Engineer: What surface does the binder cover? The target is a cupin domain-containing protein from Clostridium: MLTSNRRAVNLDNIAAGSQVLAKNEKFKTMCFNFQEGSGLPKHTHDGSASIFIVEGAVDMEFVGEGGLVLRRGDFLTFDARKEHNIIAKETSKVIITISQ

The starting design is an 88-residue minibinder: QNSKKSKRSQRVIRRLRKERRKALRVYRKAKKALRQAQQQGGNPQNASPQQQQQARRTRRTFIRALSYLRAYRALLGEDSKEEDEALQ

Modelled complex:
Amino acid sequence: MLTSNRRAVNLDNIAAGSQVLAKNEKFKTMCFNFQEGSGLPKHTHDGSASIFIVEGAVDMEFVGEGGLVLRRGDFLTFDARKEHNIIAKETSKVIITISQ
Amino acid sequence: QNSKKSKRSQRVIRRLRKERRKALRVYRKAKKALRQAQQQGGNPQNASPQQQQQARRTRRTFIRALSYLRAYRALLGEDSKEEDEALQ
């Protein structure tokens, strides 16, 4: 739930791990910090998603559909119901929103 | 606040919870292995190449397990006292 007093979050203050940035009945936005070789294992989620690469680069695979490389500044929307993973190629910071 | 969830959404949540439990088990094992290696560390000057490689694998296994556990916790948005204590 967004607060009525509008507060910005500086992603530099989220230096490690993952954190939920915003959540309500319509969507959830998360920040993930990944070290090289870590990431999100293959999984599904119900709904649509977006990913934005704040720093670094990731490999993203969609099972049965191949993959792509996302680099700093790249924004991608995708169907989270399709099984996918995210593997960081280097130290990376990404924003993921899931819309339900 | 009482949202309806489809049958598919419930299956996705149950699958994610199952994967989180598995990630917690893997994390605990990796944390124990790392702690034991640190307690038994001995003189690093005497470590063989195989021992040095094993220490690196132990640290990487721990880092990966921690990353996966944190990722599933964020995806589900559910925390538990047991998991909070394990992450301490």

Analyst: The site spans several strands and their neighboring loops, mixing hydrophobic, polar and charged residues. Every structure here, and every gain, loss or tie, is a computational estimate rather than a measurement. The starting design, our current lead, has no reliably predicted placement on the target.

Engineer: How does the binder fare with Leu16Tyr in helix 1, plus Arg64Lys and Leu75His in helix 2?

Analyst: It ranks worse. These mutations make two leucines more polar and keep a positive charge, but the placement stays uncertain, so contacts cannot explain the drop.

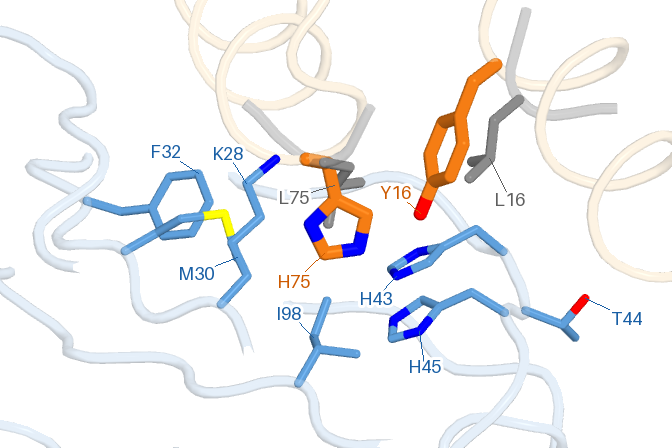
Leu75His and Leu16Tyr with target Met30, Phe32 and His43, showing old side chains in gray, new ones in orange and target residues in blue. Only one of the repeated predictions is pictured each time, with dashes for its possible hydrogen bonds; the text counts only contacts that most of the models share.

Engineer: What about Arg8Lys, Ile63Lys and Arg64Tyr?

Analyst: That variant ranks worse than the start. Shifting a positive charge from 64 to 63 in helix 2 yields no dependable pose.

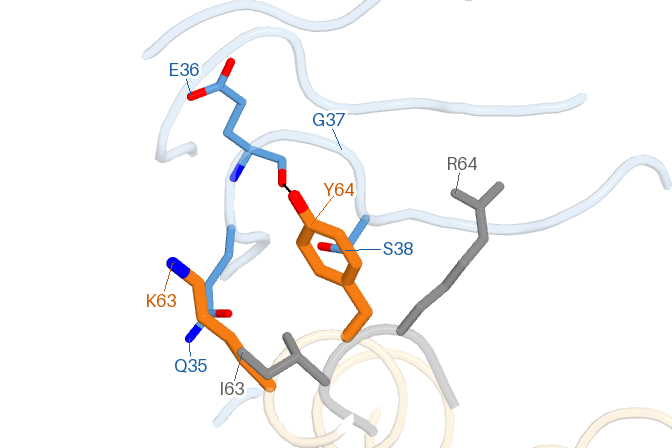
Arg64Tyr and Ile63Lys with target Gln35, Glu36 and Ser38.

Engineer: And Ser9Arg, Ile63Glu and Tyr72Asp?

Analyst: The ranking is worse. Helix 1 gains a base and helix 2 two acids, with the interface still undefined.

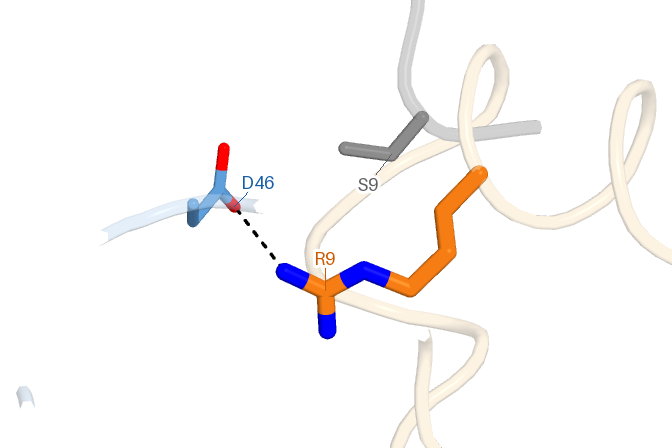
Ser9Arg with target Asp46, the old binder overlaid on the new pose.

Engineer: Suppose we take Leu16Val, Arg64Pro and Leu75Val?

Analyst: It ranks worse. Proline and valine both tend to weaken helices, which may matter, but there are no trustworthy contacts to consult.

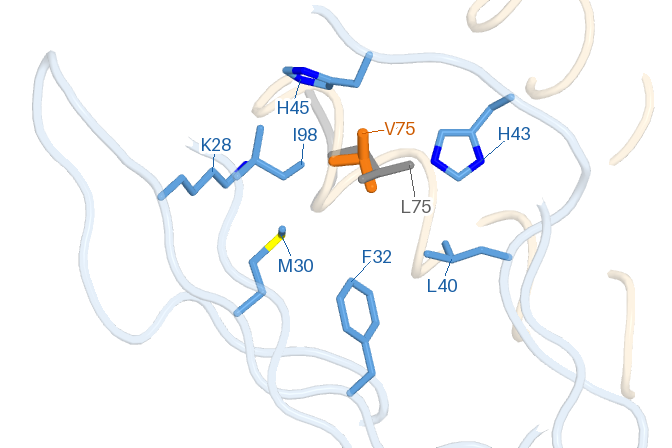
Leu75Val with target Met30, His43 and Ile98.

Engineer: What do Leu16Arg, Arg60Met and Arg64Ile do?

Analyst: Together they rank worse. Helix 2 trades two charges for hydrophobic side chains without finding a clear place on the target.

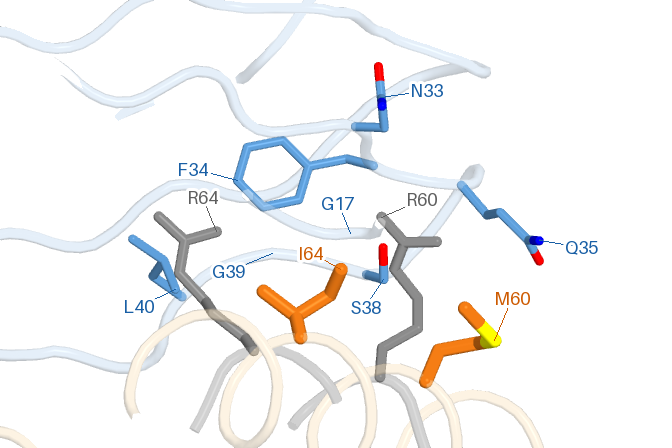
Arg64Ile and Arg60Met with target Phe34, Gln35 and Ser38, the old binder overlaid on the new pose.

Engineer: How about Leu16Phe, Ser67Thr and Tyr68Leu?

Analyst: This set ranks worse. Helix 1 gains a ring and helix 2 loses one, and the docking remains unresolved.

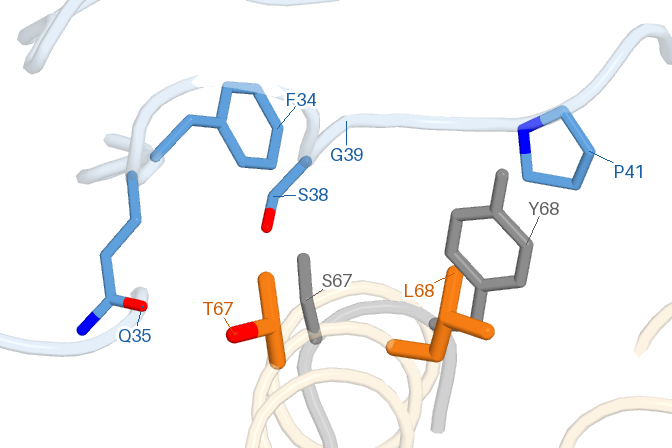
Ser67Thr and Tyr68Leu with target Gly39 and Pro41.

Engineer: Where do Arg8Tyr, Tyr68Asn and Arg70Lys land?

Analyst: They rank worse than the current lead. Position 70 stays positive and 68 becomes small and polar, but no reliable pose reveals the cause.

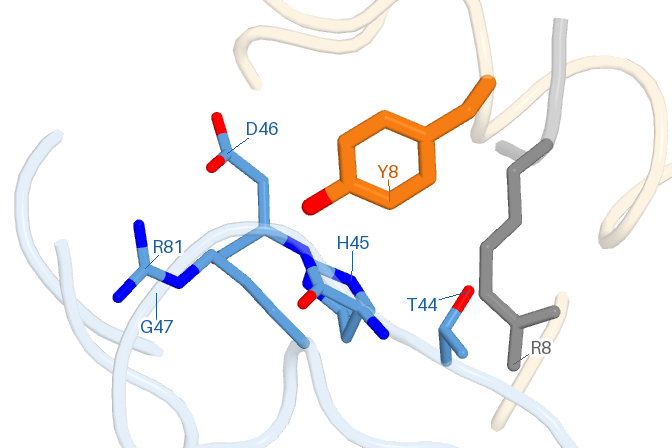
Arg8Tyr with target Thr44, Asp46 and Arg81, the old binder overlaid on the new pose.

Engineer: And Leu16Asp, Arg64Lys and Leu75Ile?

Analyst: The variant ranks worse. An acid replaces a hydrophobic residue in helix 1, alongside two conservative swaps, and the placement is still doubtful.

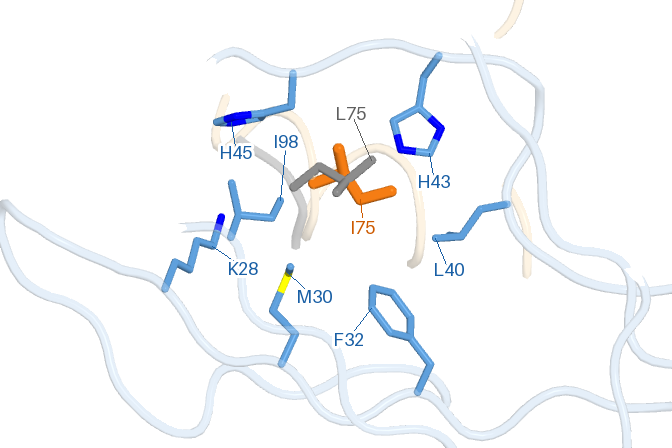
Leu75Ile with target Met30, His43 and His45.

Engineer: What happens with Arg70Tyr, Gly77Gln and Lys81Ser?

Analyst: It ranks far better and becomes the current lead, now with a defined pose. The binder's Tyr70, in helix 2, rests against the target's Ala16, Gly17 and Ser18, and its backbone hydrogen-bonds to Ser18. In the following loop, Gln77 touches the target's Val20 and Lys23 and hydrogen-bonds to that lysine. Ser81 makes no lasting contact. A flat ring plausibly suits those small target residues better than a flexible, charged arginine, though no mutation is tested alone.

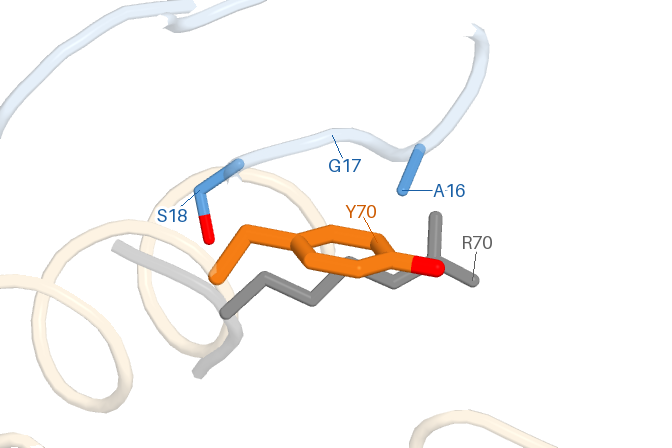
Arg70Tyr with target Ala16, Gly17 and Ser18.

Engineer: From that lead, what about Ile63Leu, Leu75Phe and Gln77Tyr?

Analyst: The result ranks far worse, and the binder shifts. Its residue 63 moves from the target's Gln35 to Ser38. Leu75 lies against the target's Met30 and His43, with a backbone hydrogen bond to Lys28, whereas Phe75 meets His43, His45 and Ile98 without that bond. Tyr77 leaves Lys23 for Lys28. The binder's Tyr70 and Ala71 gain packing, but helix 1 loses contacts with the target's His45 and Asp46. The added rings may push the binder out of register.

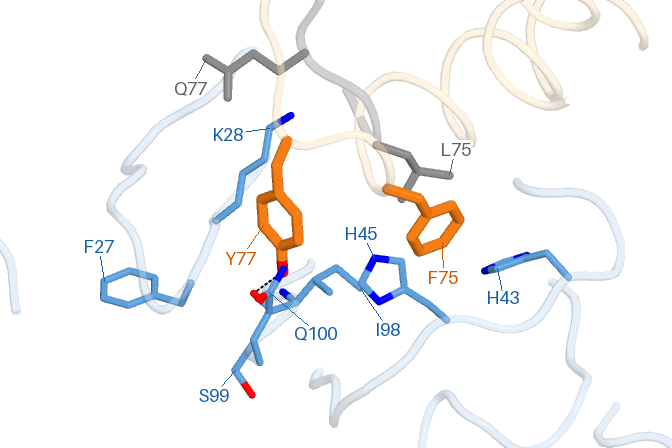
Leu75Phe and Gln77Tyr with target Lys28, His43, His45 and Ile98.

Engineer: And Ala74Gln, Leu75Thr and Gln77Ile?

Analyst: These rank far worse, and the pose becomes unreliable. In the current lead, the binder's Ala74 sits on the target's Met30 and Phe32, with Leu75 also on Met30. Polar replacements probably suit that hydrophobic patch poorly, and isoleucine at 77 has no side-chain group to hydrogen-bond with Lys23.

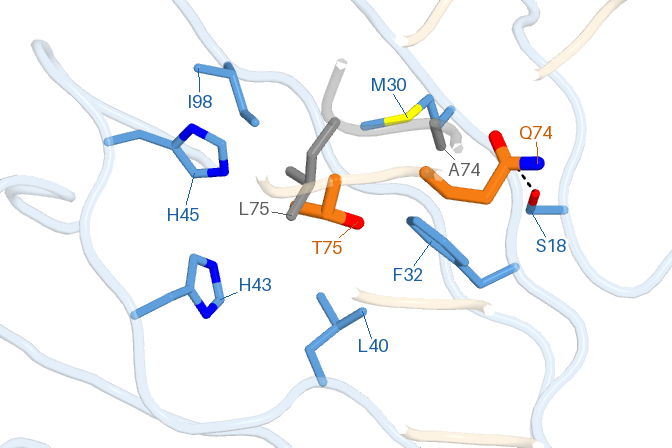
Ala74Gln and Leu75Thr with target Met30, Phe32 and His43.

Engineer: What comes of Ser9Thr, Ala74Leu and Leu76Ser?

Analyst: This one ranks better and takes over as the current lead. The binder's Leu74 keeps alanine's contacts with the target's Met30 and Phe32 and also reaches Ile96 and Ile98, presumably filling the patch more fully. Where Leu76 only grazes the target's Lys28, Ser76 hydrogen-bonds to it through its backbone. Thr9 keeps serine's bond to the target's Asp46 and adds one to its backbone.

The pose shifts too. The binder's Ser6 gains a hydrogen bond to Asp46, and Arg8 bonds to the target's Thr44 and Arg81 backbone, while some helix 1 packing and the bond from Arg64 to the target's Gly37 disappear. The credit belongs to the combination.

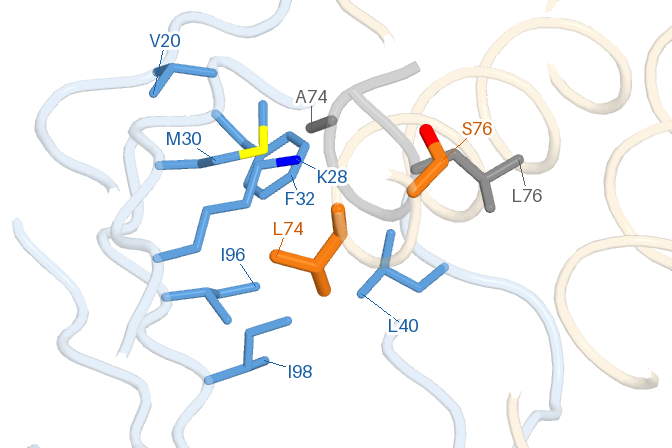
Ala74Leu and Leu76Ser with target Lys28, Met30, Phe32, Ile96 and Ile98.

Engineer: How do Leu24Val, Phe62Tyr and Gln77Asp compare?

Analyst: They rank better, so all three carry forward. The binder's Asp77 forms a salt bridge with the target's Lys23, replacing a hydrogen bond from Gln77's backbone. Position 24 stays off the interface, and either ring at 62 only brushes the target's Gln35. The new charge pair is the likeliest reason, though it is not isolated. Elsewhere, the binder's Ser6 adds a backbone bond to the target's Asp46, while Arg8 loses its salt bridge there.

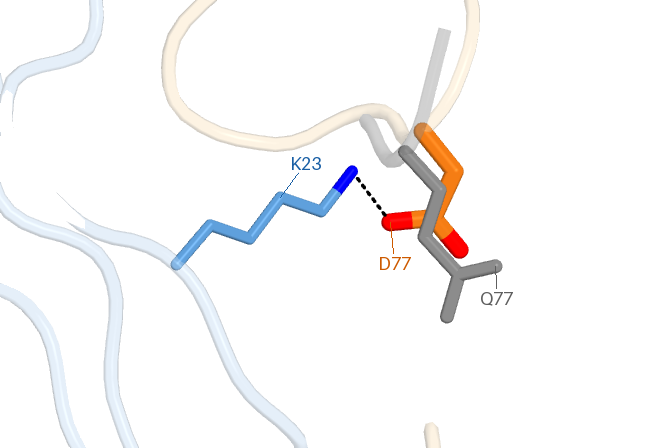
Gln77Asp with target Lys23.

Engineer: What about Lys4Glu, Tyr62Asn and Leu74Tyr?

Analyst: That ranks far worse. The binder's Tyr74 keeps leucine's hydrophobic partners and adds the target's Leu40 and His43, but loses the backbone bond to Lys28. Ile63 also comes off the target's Gln35. Positions 4 and 62 have at most faint contacts before and after. Tyrosine may be too bulky or polar for the patch, so touching more residues need not help.

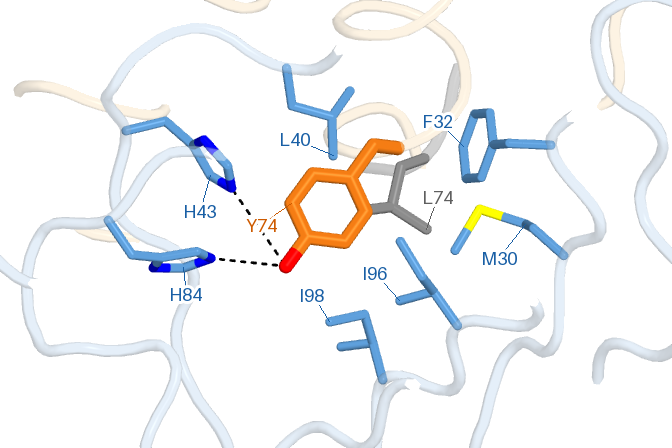
Leu74Tyr with target Met30, Phe32, Leu40 and His43.

Engineer: And Ile63Tyr, Tyr68Asp and Ser76Asp?

Analyst: The ranking is far worse. The binder's Ile63 lies across the target's Gln35, Gly37 and Ser38, while Tyr63 keeps only Gln35, albeit with a hydrogen bond. Tyr68 packs against the target's Pro41, which Asp68 hardly reaches. Asp76 retains the backbone bond to Lys28 but gains no salt bridge. Arg73 picks up contacts with the target's Ser18, yet bonds to Thr44 and Asp46 are lost. Removing a ring from a proline, a favorable pairing, plausibly contributes.

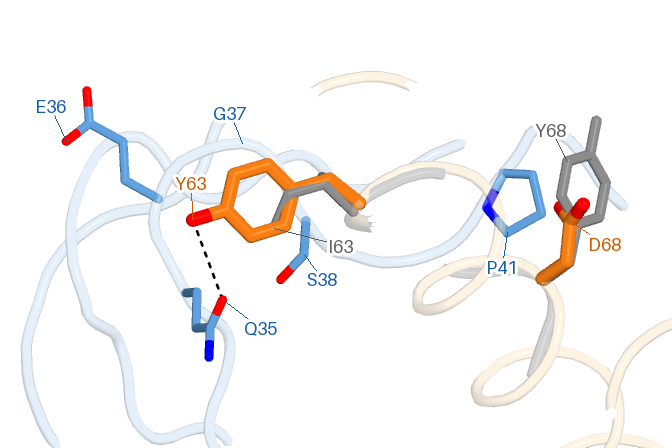
Ile63Tyr and Tyr68Asp with target Gln35, Ser38 and Pro41.

Engineer: What is the outcome for Leu66Ile, Tyr70Lys and Arg73Met?

Analyst: It ranks far worse, with a shifted pose. The binder's Tyr70 covers the target's Gly17, Ser18, Phe32 and Phe34, whereas Lys70 merely skims the first two. Met73 loses Arg73's hydrogen bonds to the target's Ser18 and Lys28, and position 66 loses a faint touch on Gln35. The binder's Arg8 gives up Thr44 and approaches the target's like-charged Arg81. Lost aromatic packing and hydrogen bonding probably both matter.

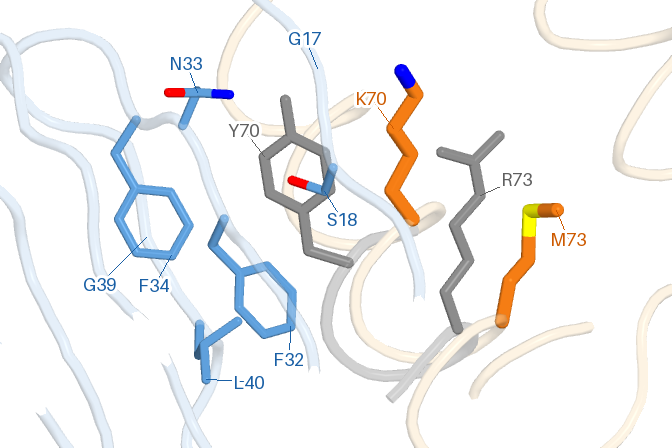
Tyr70Lys and Arg73Met with target Gly17, Ser18, Phe32 and Phe34.

Engineer: Which design is best overall?

Analyst: The current lead, which ranks far better than the start and has a confidently predicted interface. It carries Ser9Thr, Leu24Val, Phe62Tyr, Arg70Tyr, Ala74Leu, Leu76Ser, Gly77Asp and Lys81Ser: QNSKKSKRTQRVIRRLRKERRKAVRVYRKAKKALRQAQQQGGNPQNASPQQQQQARRTRRTYIRALSYLYAYRLLSDEDSSEEDEALQ

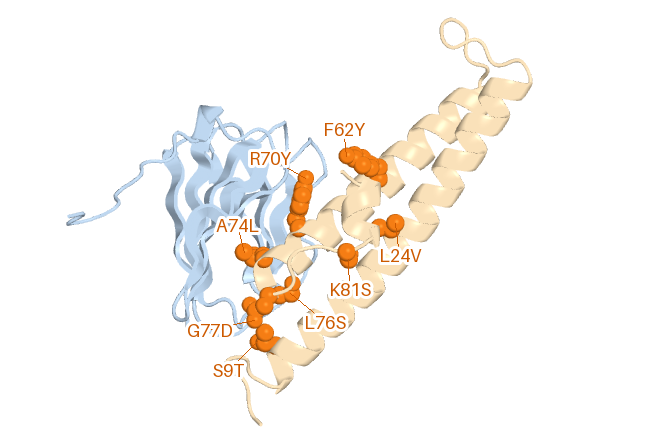
The final complex, with the target pale blue, the binder pale orange and side chains that differ from the start as orange spheres.

Engineer: So what does this target want from a binder?

Analyst: The predictions favor a hydrophobic center on helix 2: an aromatic ring at 70 over the target's Gly17, Ser18, Phe32 and Phe34, and a medium aliphatic side chain at 74 against Met30, Phe32, Ile96 and Ile98. Around these, the binder's Ile63 covers the target's Gln35 loop, Tyr68 and Ala71 meet Pro41, and Leu75 meets His45.

Polar contacts frame that center. The favored design has an acid at 77 for the target's Lys23, Arg73 for Ser18, and backbone bonds from 73, 74 and 76 to Lys28. Small hydroxyl side chains at 6 and 9 engage the target's Asp46, and Arg8 reaches Thr44. The binder's Arg59 and Ser67 bond to the target backbone at Glu36 and Gly39.

The predictions disfavor a positive charge at 70, polar or bulky aromatic residues at 74 and 75, hydrophobic replacements at 73 and 77, and losing Ile63 or Tyr68. Because the mutations come in groups, each preference is an inference.